Target, protein N-terminal glutamine amidohydrolase from Parasitengona: MSVTSFKALSIPNKSDCIYTDEENIWKLCEYIKNTDQLRDCYVVFISNDIQATAVFQSKNGSELNDCLVVWDYHVFLIYAPENEEPMVYDFDTRLPFPCTLREFVIRSLKSESMMRSEYHRLFRVIRGEDYLKSLSSDRSRMRTADGTWIKDPPPYPCILNKDGTNNLDDLISMDKKRCQIGEVINFETFQRLFLKSLVC
Starting binder, a nanobody of 115 residues: QVQLVESGGALVQPGGSLRLSCAASGFTLRHLNVRWYRQAPGKEREWVAGMNPVLGTISYEDSVKGRFTISRDDARNTVYLQMNSLKPEDTAVYYCNVDFREEYWGQGTQVTVSS

Backbone model:
């Protein structure tokens, strides 16, 4: 039985969340902002230096390769309250919503020994409170050079913070010198930080 | 403007060869898992070959193994399917397919192997 029966995030129906990973996760943080749960939330941007990030068990992936997709970046949320197993909220996974971080690591992220070193993943980890204050996206990545939408934008306004400047590309970048928001770590450190190896 | 376009389909005699192209615009194929499918009239679409740069793997359906070769040209943002020793049962519309943020398919290109 999942621990979600009493300590899950208090979130709306998943079907009410729309389309872009970073905005869906921002909306999730916003929904819970006045609860104790936000302080235990971490927003994770997964990418790498070549912006070719492998994720398995994706709704968008073909079953032939364990539902593998290769994205320029991906965003998910970890809910890690003290003394409980961390849970992952990933809007694009075929795994349960939420699933345990351990299951997500095993089935969705997988061992880096499976892939060539240039595809090894990096993780920008941002506290939920900081994410609410930091994300500012003008949705420019959803448009072609001539301004045409690649697909229909969400029906709500762009999420713009501070001076209204776009910083999504900075959050996607794994170059620590380009962006100081959150902490950029490799897969080994990510596992050590969140899985803690309490039994081993 | 985000699309995949197959080309190179033709009428060819048994034993002949063709090279199909799958060109992308609006996104880069270099690191993506690119797959070829085919669909004969009245049949379901079937997987033919795949190239996965992340895993470093190339795979083929058994009936085309040794005859078909998948390759890519990063400068042209294009993946190819070289088809040799073509047989009448290879007659189909050939599609390329990728998963980048979402699933994309090309329009297909017709290959007909007939004397």

The target enzyme converts glutamine at the start of a protein chain into glutamate. Residues are numbered in order along each sequence as shown, so the nanobody numbers follow no antibody scheme.

The site is a patch of mixed character. Through its middle runs a greasy strip, Leu68, Val69, Val70 and Trp71, with Leu64, Met114 and Met115 also exposed. Around it lie polar and charged groups: the loop from Asn60 to Asn65, the acids Asp21 and Asp72, and the bases Arg116 and Lys151. Tyr119 sits on a helix at one side.

In the starting model, the binder's first loop (CDR1) places His31 against Ile50, Ala52 and Tyr119, and Leu32 on Val70. The second loop (CDR2) rests Val54 on Val70 and Tyr119 and Leu55 on Leu68, while Trp47 of the framework covers Leu64. In the third loop (CDR3), Phe100 lies on Asp72, Arg101 pairs with Asp72, and Glu102 pairs with Lys151.

Every structure and every effect on binding described here is a model's reasonable guess, not something measured in a laboratory.

Step 1: F100W

Does F100W, in CDR3, confer improved recognition of the target? No; predicted recognition is essentially unaffected, and the working design keeps Phe100.

Phe100 of the binder rests on the target's Asp72. Trp100 keeps that contact and adds Trp71. Perhaps one large aromatic ring simply does much the same job as another here, so the extra contact brings no clear advantage.

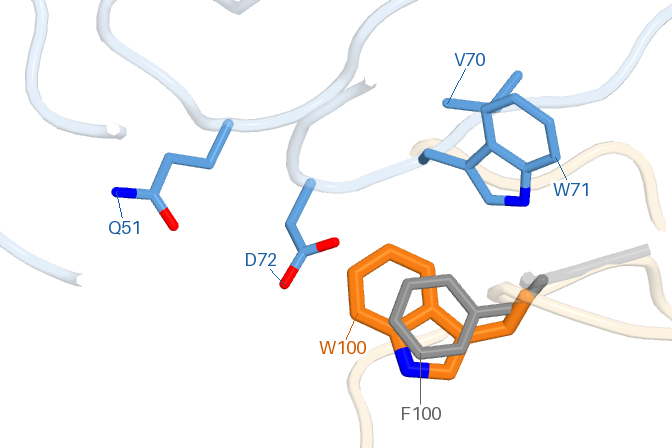
F100W beside Val70, Trp71 and Asp72 of the target, with the old side chain in gray, the new one in orange and the target's residues in blue. The close-ups each come from a single predicted structure, whose polar contacts are dashed; some don't hold up in repeat predictions, and the text doesn't count them.

Step 2: E103T

For a report that needs a short answer, what is the expected effect of E103T, near the end of CDR3? It is expected to enhance binding, so Thr103 joins the working design.

Glu103 has no steady partner on the target, and Thr103 only grazes Asn60. Replacing an unpaired negative charge with a small, neutral, polar side chain may suit this polar edge better. The rest of the interface also shifts: Phe100 moves from Asp72 onto Val70, and its backbone hydrogen-bonds to Trp71. In exchange, His31 loses Ile50 and Leu55 loses Leu68, so the gain can't be traced to one contact.

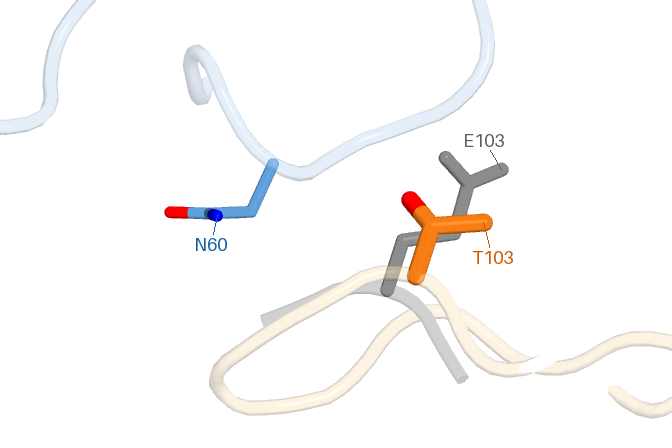
E103T next to the target's Asn60.

Step 3: H31R

With respect to the target, is the H31R variant, changed in CDR1, predicted to be an improvement on the working design? No, it is a step backward, and His31 stays.

His31 packs on Ala52 and Tyr119 and hydrogen-bonds to Tyr119 through its side chain. Arg31 packs on both and on Ile50 as well, and its side chain bonds to the backbone of Ile50. On paper that is more contact, not less. However, the bond to Tyr119 now comes from the binder's backbone, and elsewhere Val54 leaves Val70 and Phe100 loses its backbone bond to Trp71. Losing the histidine side chain's own bond to Tyr119 may be part of the cost.

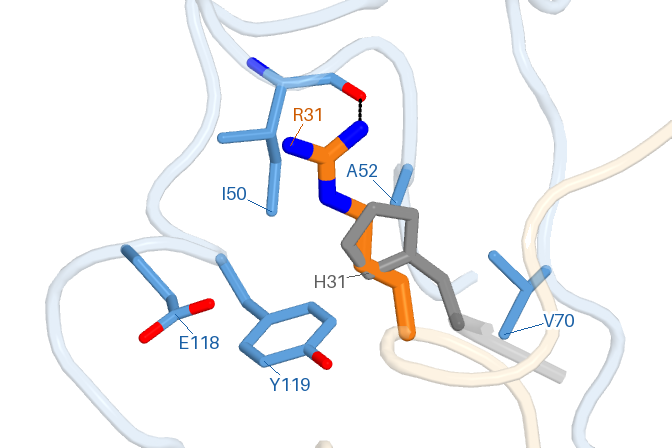
H31R near Ile50, Ala52, Val70, Glu118 and Tyr119 of the target.

Step 4: H31Y

Would H31Y, an aromatic choice at the same CDR1 position, strengthen how the binder grips the target? No, the model expects it to weaken the grip, and by a large margin. His31 stays again.

Tyr31 packs on Ile50, Ala52 and Tyr119, so the surface is still covered. As with arginine, the side-chain bond to Tyr119 gives way to a backbone one, Val54 leaves Val70, and Phe100 loses its backbone bond to Trp71. The binder's Arg72 also ends up close to the target's Arg116, and two like charges repel. That may add to the damage, though the contacts don't fully explain why tyrosine fares so much worse.

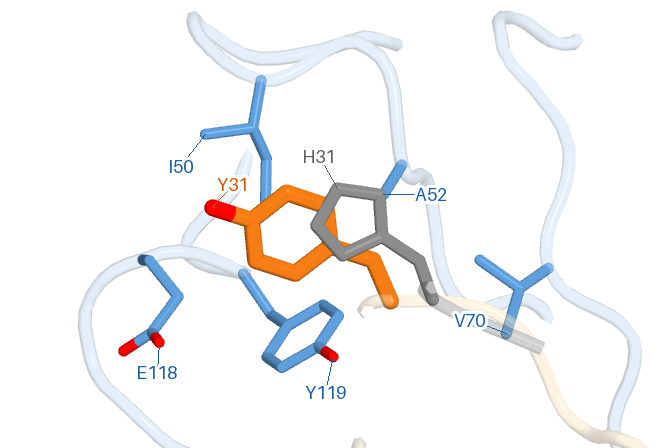
H31Y near Ile50, Ala52, Val70, Glu118 and Tyr119 of the target.

Step 5: L55F

Should L55F, in CDR2, go into the affinity-maturation round? It is optional; predicted binding seems unaffected, and the working design keeps Leu55 for now.

Leu55 packs on the target's Met114. Phe55 reaches further, touching Phe56, Met114 and Met115, and the neighboring Val54 also gains Met115. A larger hydrophobic ring fits the greasy character of this corner, which probably explains why the swap is tolerated. The contacts don't show why the added packing earns nothing here.

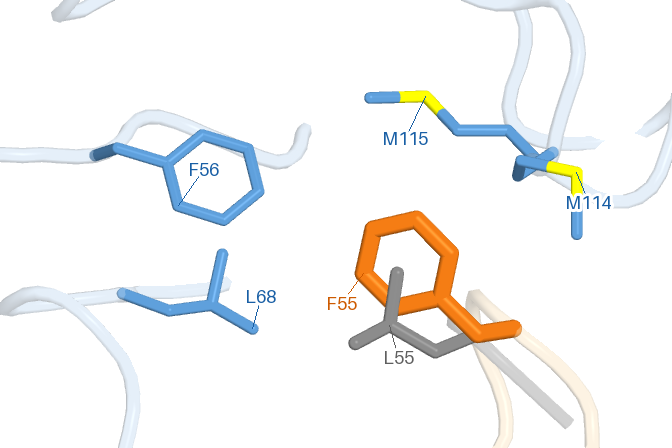
L55F among Phe56, Leu68, Met114 and Met115 of the target.

Step 6: N52I and F100S

Does pairing N52I in CDR2 with F100S in CDR3 confer improved recognition of the target? No; recognition is predicted to stay about level, and neither mutation is kept.

Asn52 grazes Asn65 and Leu68, while Ile52 packs properly on Asn65. At the other site, Phe100 packs on Val70 and Trp71. Ser100 is too small to do so and keeps only the backbone bond to Trp71. Asp99 also lets go of Asn60 and Gly61. A gain at 52 may be offsetting a loss at 100, but the two mutations arrive together, so this step can't separate them.

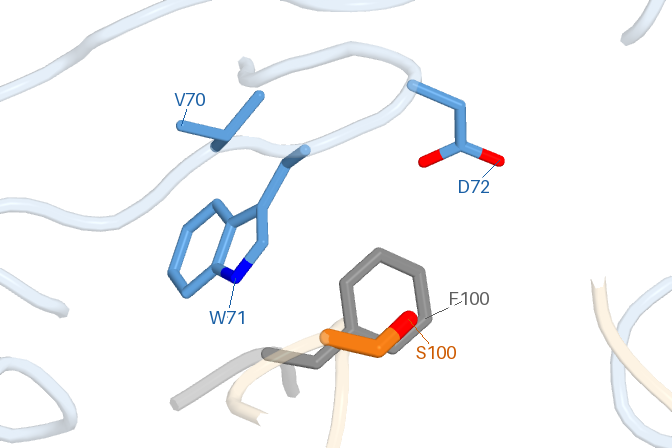
F100S facing Val70, Trp71 and Asp72 of the target.

Step 7: N33S

What is the expected effect on binding of N33S, in CDR1, if the answer must be brief? It is expected to diminish binding, so Asn33 remains.

Asn33 makes only light contact with the target's Asn65. Ser33 is no more engaged, brushing Asn65 and Leu68. The visible losses are in CDR3: Phe100 leaves Val70, and Arg101 gives up both its salt bridge with Asp21 and its packing on Trp71. The smaller serine may support the neighboring loops less well, but that is a guess, since the contacts at position 33 itself hardly change.

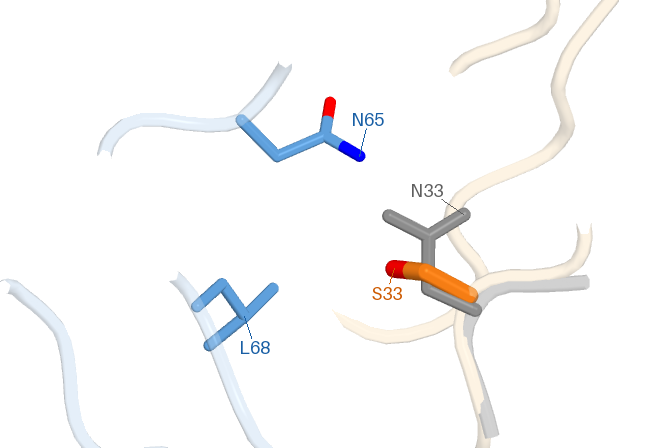
N33S close to Asn65 and Leu68 of the target.

Step 8: N52Y

Is the N52Y variant, changed in CDR2, predicted to be an improvement on the working design? Yes, an improvement, and Tyr52 is carried forward.

Where Asn52 only skims Asn65 and Leu68, Tyr52 packs on Asn65 and hydrogen-bonds to it. Tyrosine offers a broad ring and a polar hydroxyl group together, which plausibly suits a polar target residue at the edge of a greasy strip. Nearby contacts shift as well: Asn33 now bonds to the backbone of Leu68, Val54 reaches Met115, and Leu55 trades Met114 for Leu68.

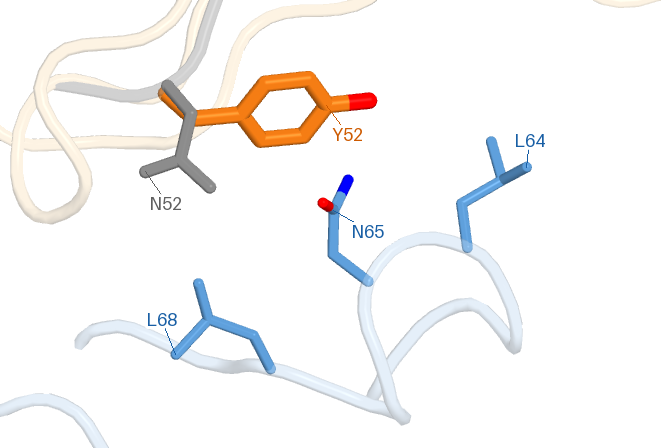
N52Y with Leu64, Asn65 and Leu68 of the target.

Step 9: N33V and L55F

Would N33V in CDR1 together with L55F in CDR2 strengthen how the binder grips the target? Yes, the pair is predicted to strengthen binding, and both mutations enter the working design.

Asn33 gives up its hydrogen bond to the backbone of Leu68, and Val33 packs on Leu68 instead. Leu55 touches only Leu68, whereas Phe55 spreads over Phe56, Leu68, Met114 and Met115. Arg35 gains a hydrogen bond to Asn65, though Val54 loses Val70. Hydrophobic side chains against a hydrophobic patch are a likely reason for the gain. L55F alone made no difference in an earlier background, so the credit may belong to N33V, to the pair, or to the new setting.

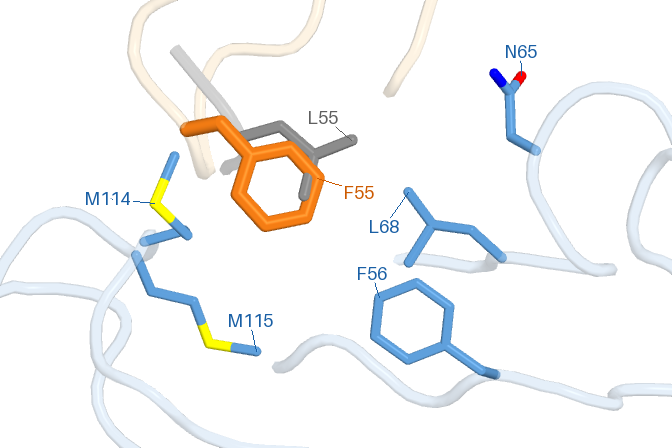
L55F against Phe56, Asn65, Leu68, Met114 and Met115 of the target.

Step 10: G56D and R101K

Should G56D in CDR2 and R101K in CDR3 go into the affinity-maturation round? No; together they seem to undermine predicted binding, and the working design keeps Gly56 and Arg101.

Gly56 barely meets Arg116, while Asp56 packs on it, a pairing of opposite charges that looks favorable. Arg101 is a hub: it forms salt bridges with Asp21 and Asp72, packs on Trp71, and bonds to the backbone of Tyr73. Lys101 keeps Asp72 and Trp71 but loses Asp21 and Tyr73. Lysine carries its charge on a single amine and has fewer ways to bond than arginine, which may outweigh any help from Asp56.

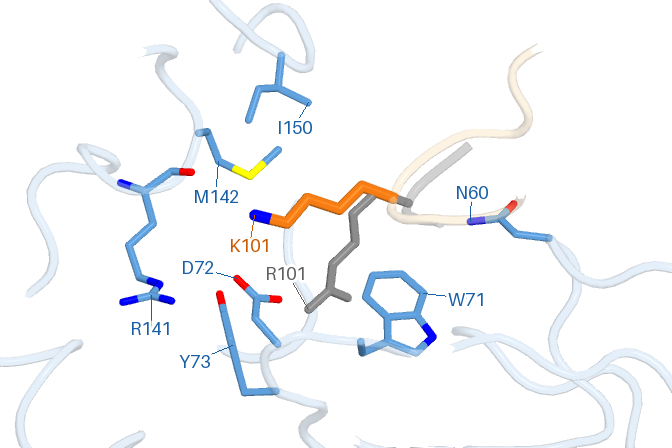
R101K surrounded by Asn60, Trp71, Asp72, Tyr73, Arg141, Met142 and Ile150 of the target.

Step 11: Y52R and G56H

Does the CDR2 pair Y52R and G56H confer improved recognition of the target? No, recognition is predicted to worsen, and neither mutation is kept.

Tyr52 both packs on Asn65 and hydrogen-bonds to it. Arg52 merely skims Asn65 and Leu68. His56 does pack on Arg116, where Gly56 scarcely touches, but Glu102 loses its salt bridge with Lys151. Giving up the tyrosine ring and its bond is a plausible cause, though the shared step leaves the role of His56 open.

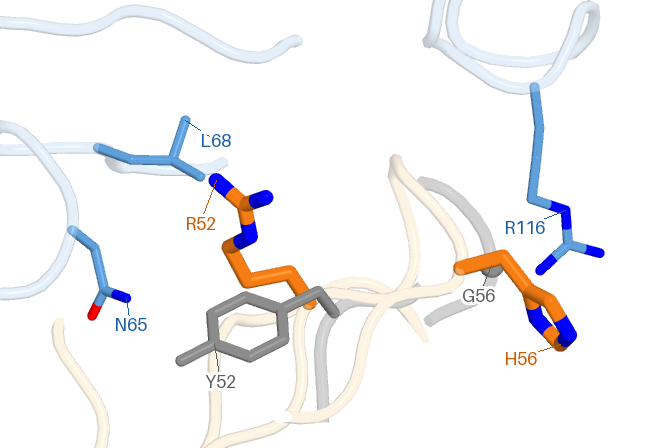
Y52R and G56H near Asn65, Leu68 and Arg116 of the target.

Step 12: P53D

What is the expected effect of P53D, in CDR2, on binding? It is expected to have no real effect, and Pro53 stays.

Pro53 lightly touches Arg116 and Tyr119. Asp53 forms a hydrogen bond to Arg116, but through its backbone rather than its acidic side chain. The negative charge therefore seems to find no direct use, which may be why the new bond changes so little. In CDR3, Arg101 also gains packing on Tyr73.

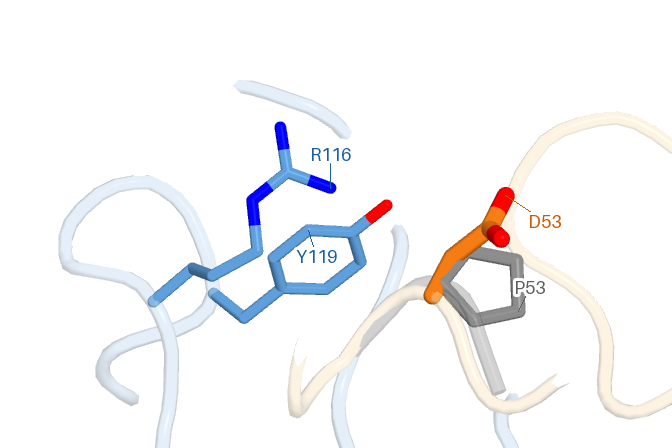
P53D beside Arg116 and Tyr119 of the target.

Step 13: F100I

Is the F100I variant, back in CDR3, predicted to be an improvement on the working design? No, a step backward, so Phe100 stays.

Phe100 packs on Val70 and Trp71, and its backbone bonds to Trp71. Ile100 keeps the backbone bond but loses both packing contacts. Isoleucine is hydrophobic but lacks a flat aromatic ring, and that may be what this spot misses. Ser100 lost the same packing without a net penalty, but it came with Ile52 and in an earlier background.

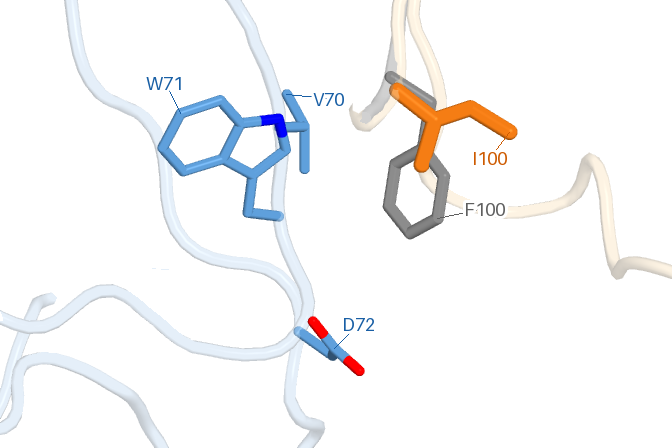
F100I facing Val70, Trp71 and Asp72 of the target.

Step 14: T103Q

Would T103Q, at the end of CDR3, strengthen how the binder grips the target? No, binding is predicted to stay roughly where it is, and Thr103 is retained.

In the working design, the side chain of Thr103 hydrogen-bonds to the backbone of Asn60. Gln103 keeps that bond, adds one to the backbone of Gly61, and packs on Asn60. Both side chains are neutral and polar, so both suit this loop. The longer one may pay for its extra bond with lost flexibility.

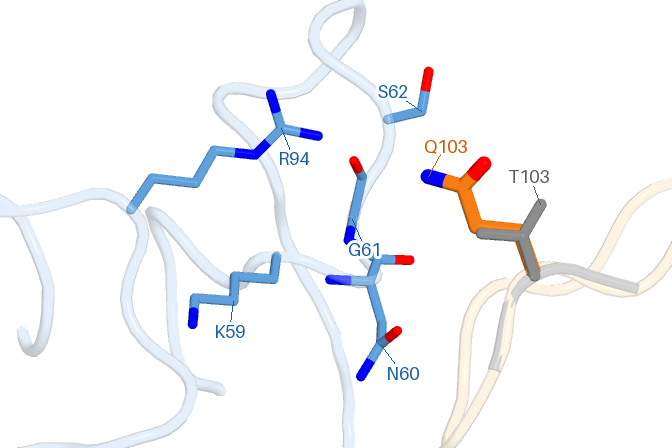
T103Q along Lys59, Asn60, Gly61, Ser62 and Arg94 of the target.

Step 15: L32G and V54T

Should L32G in CDR1 and V54T in CDR2 go into the affinity-maturation round? No; the pair seems to undermine predicted binding badly, and both original residues stay.

Leu32 packs on Val70, and Gly32, with no side chain to offer, touches nothing steadily. Thr54 keeps all of Val54's contacts: Met115, Tyr119 and the backbone-to-backbone bond with Arg116. Further away, Phe55 leaves Leu68, and Asp99 leaves Asn60 and Gly61. The lost leucine looks the likelier culprit, but this step alone can't prove it.

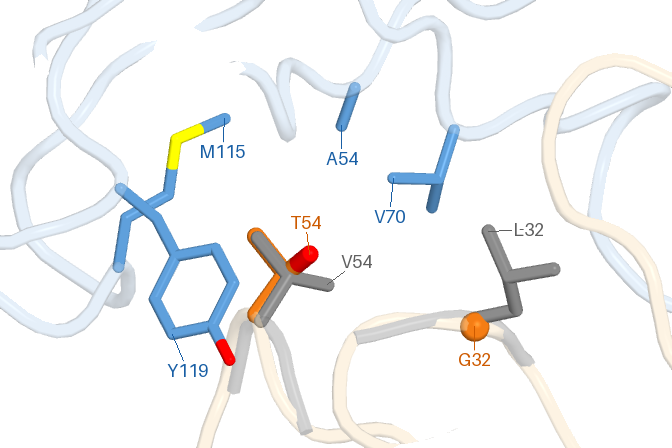
V54T and L32G near Ala54, Val70, Met115 and Tyr119 of the target.

Step 16: L32S and Y52F

Does joining L32S in CDR1 with Y52F in CDR2 confer improved recognition of the target? No, recognition is predicted to become far worse, and neither mutation is kept.

Ser32, small and polar, has no steady contact where Leu32 packs on Val70. Phe52 still packs on Asn65 but, without tyrosine's hydroxyl group, loses the hydrogen bond. Phe55 again leaves Leu68, and Asp99 again leaves Asn60 and Gly61. Both mutations remove something useful, so the blame can't be divided cleanly. Still, this is the second large predicted loss to include the removal of Leu32.

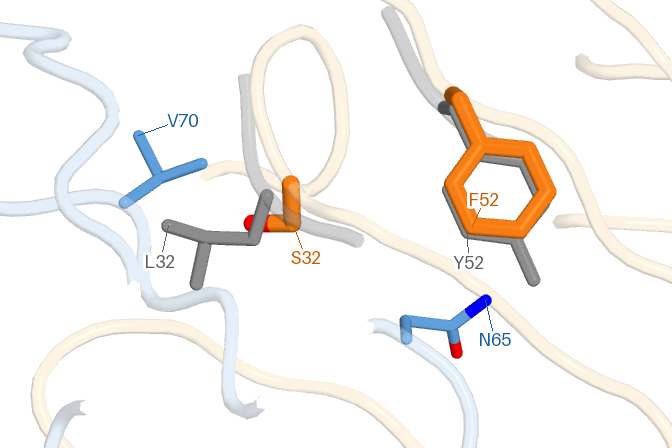
Y52F and L32S near Asn65 and Val70 of the target.

Where the steps lead

The best design overall is the one formed at step 9. It carries N33V, N52Y, L55F and E103T, and is predicted to bind far better than the starting nanobody.

Final binder: QVQLVESGGALVQPGGSLRLSCAASGFTLRHLVVRWYRQAPGKEREWVAGMYPVFGTISYEDSVKGRFTISRDDARNTVYLQMNSLKPEDTAVYYCNVDFRETYWGQGTQVTVSS

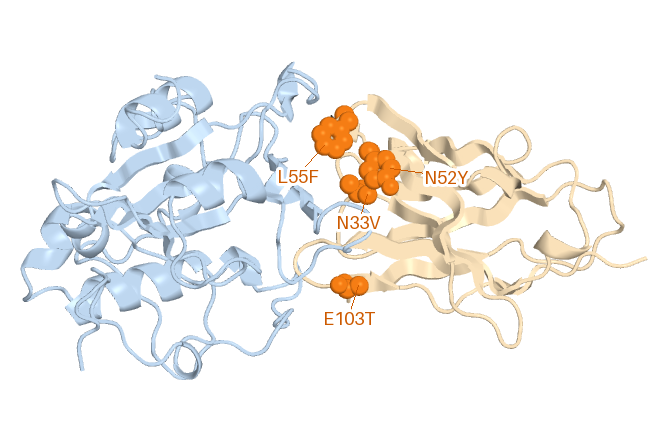
The whole final complex, with the target in pale blue, the binder in pale orange, and the side chains that differ from the start as orange spheres.

What this target wants from a binder

The predictions favor hydrophobic side chains over the greasy strip. Leucine at 32 covers Val70, and both pairs that remove it fall far behind. Valine at 33 and phenylalanine at 55 look good together on Leu68 and the methionines, although their separate shares are unknown; serine at 33 is disfavored. Position 100 seems to prefer a large aromatic ring: tryptophan matches phenylalanine, isoleucine does worse, and serine is unclear because it was tried only in a pair.

Asn65 favors tyrosine at 52, which can pack and hydrogen-bond at once. Histidine at 31 is best kept, since arginine and tyrosine both lose its side-chain bond to Tyr119. Arginine at 101 appears well matched to Asp21 and Asp72, with lysine a doubtful substitute. At 103, a neutral polar residue such as threonine or glutamine is favored over glutamate.

Position 53 tolerates change without reward, and position 56 has not been tested alone. The main things to avoid are shrinking the hydrophobic contacts, leaving charges without partners, and assuming that more contacts always mean tighter predicted binding.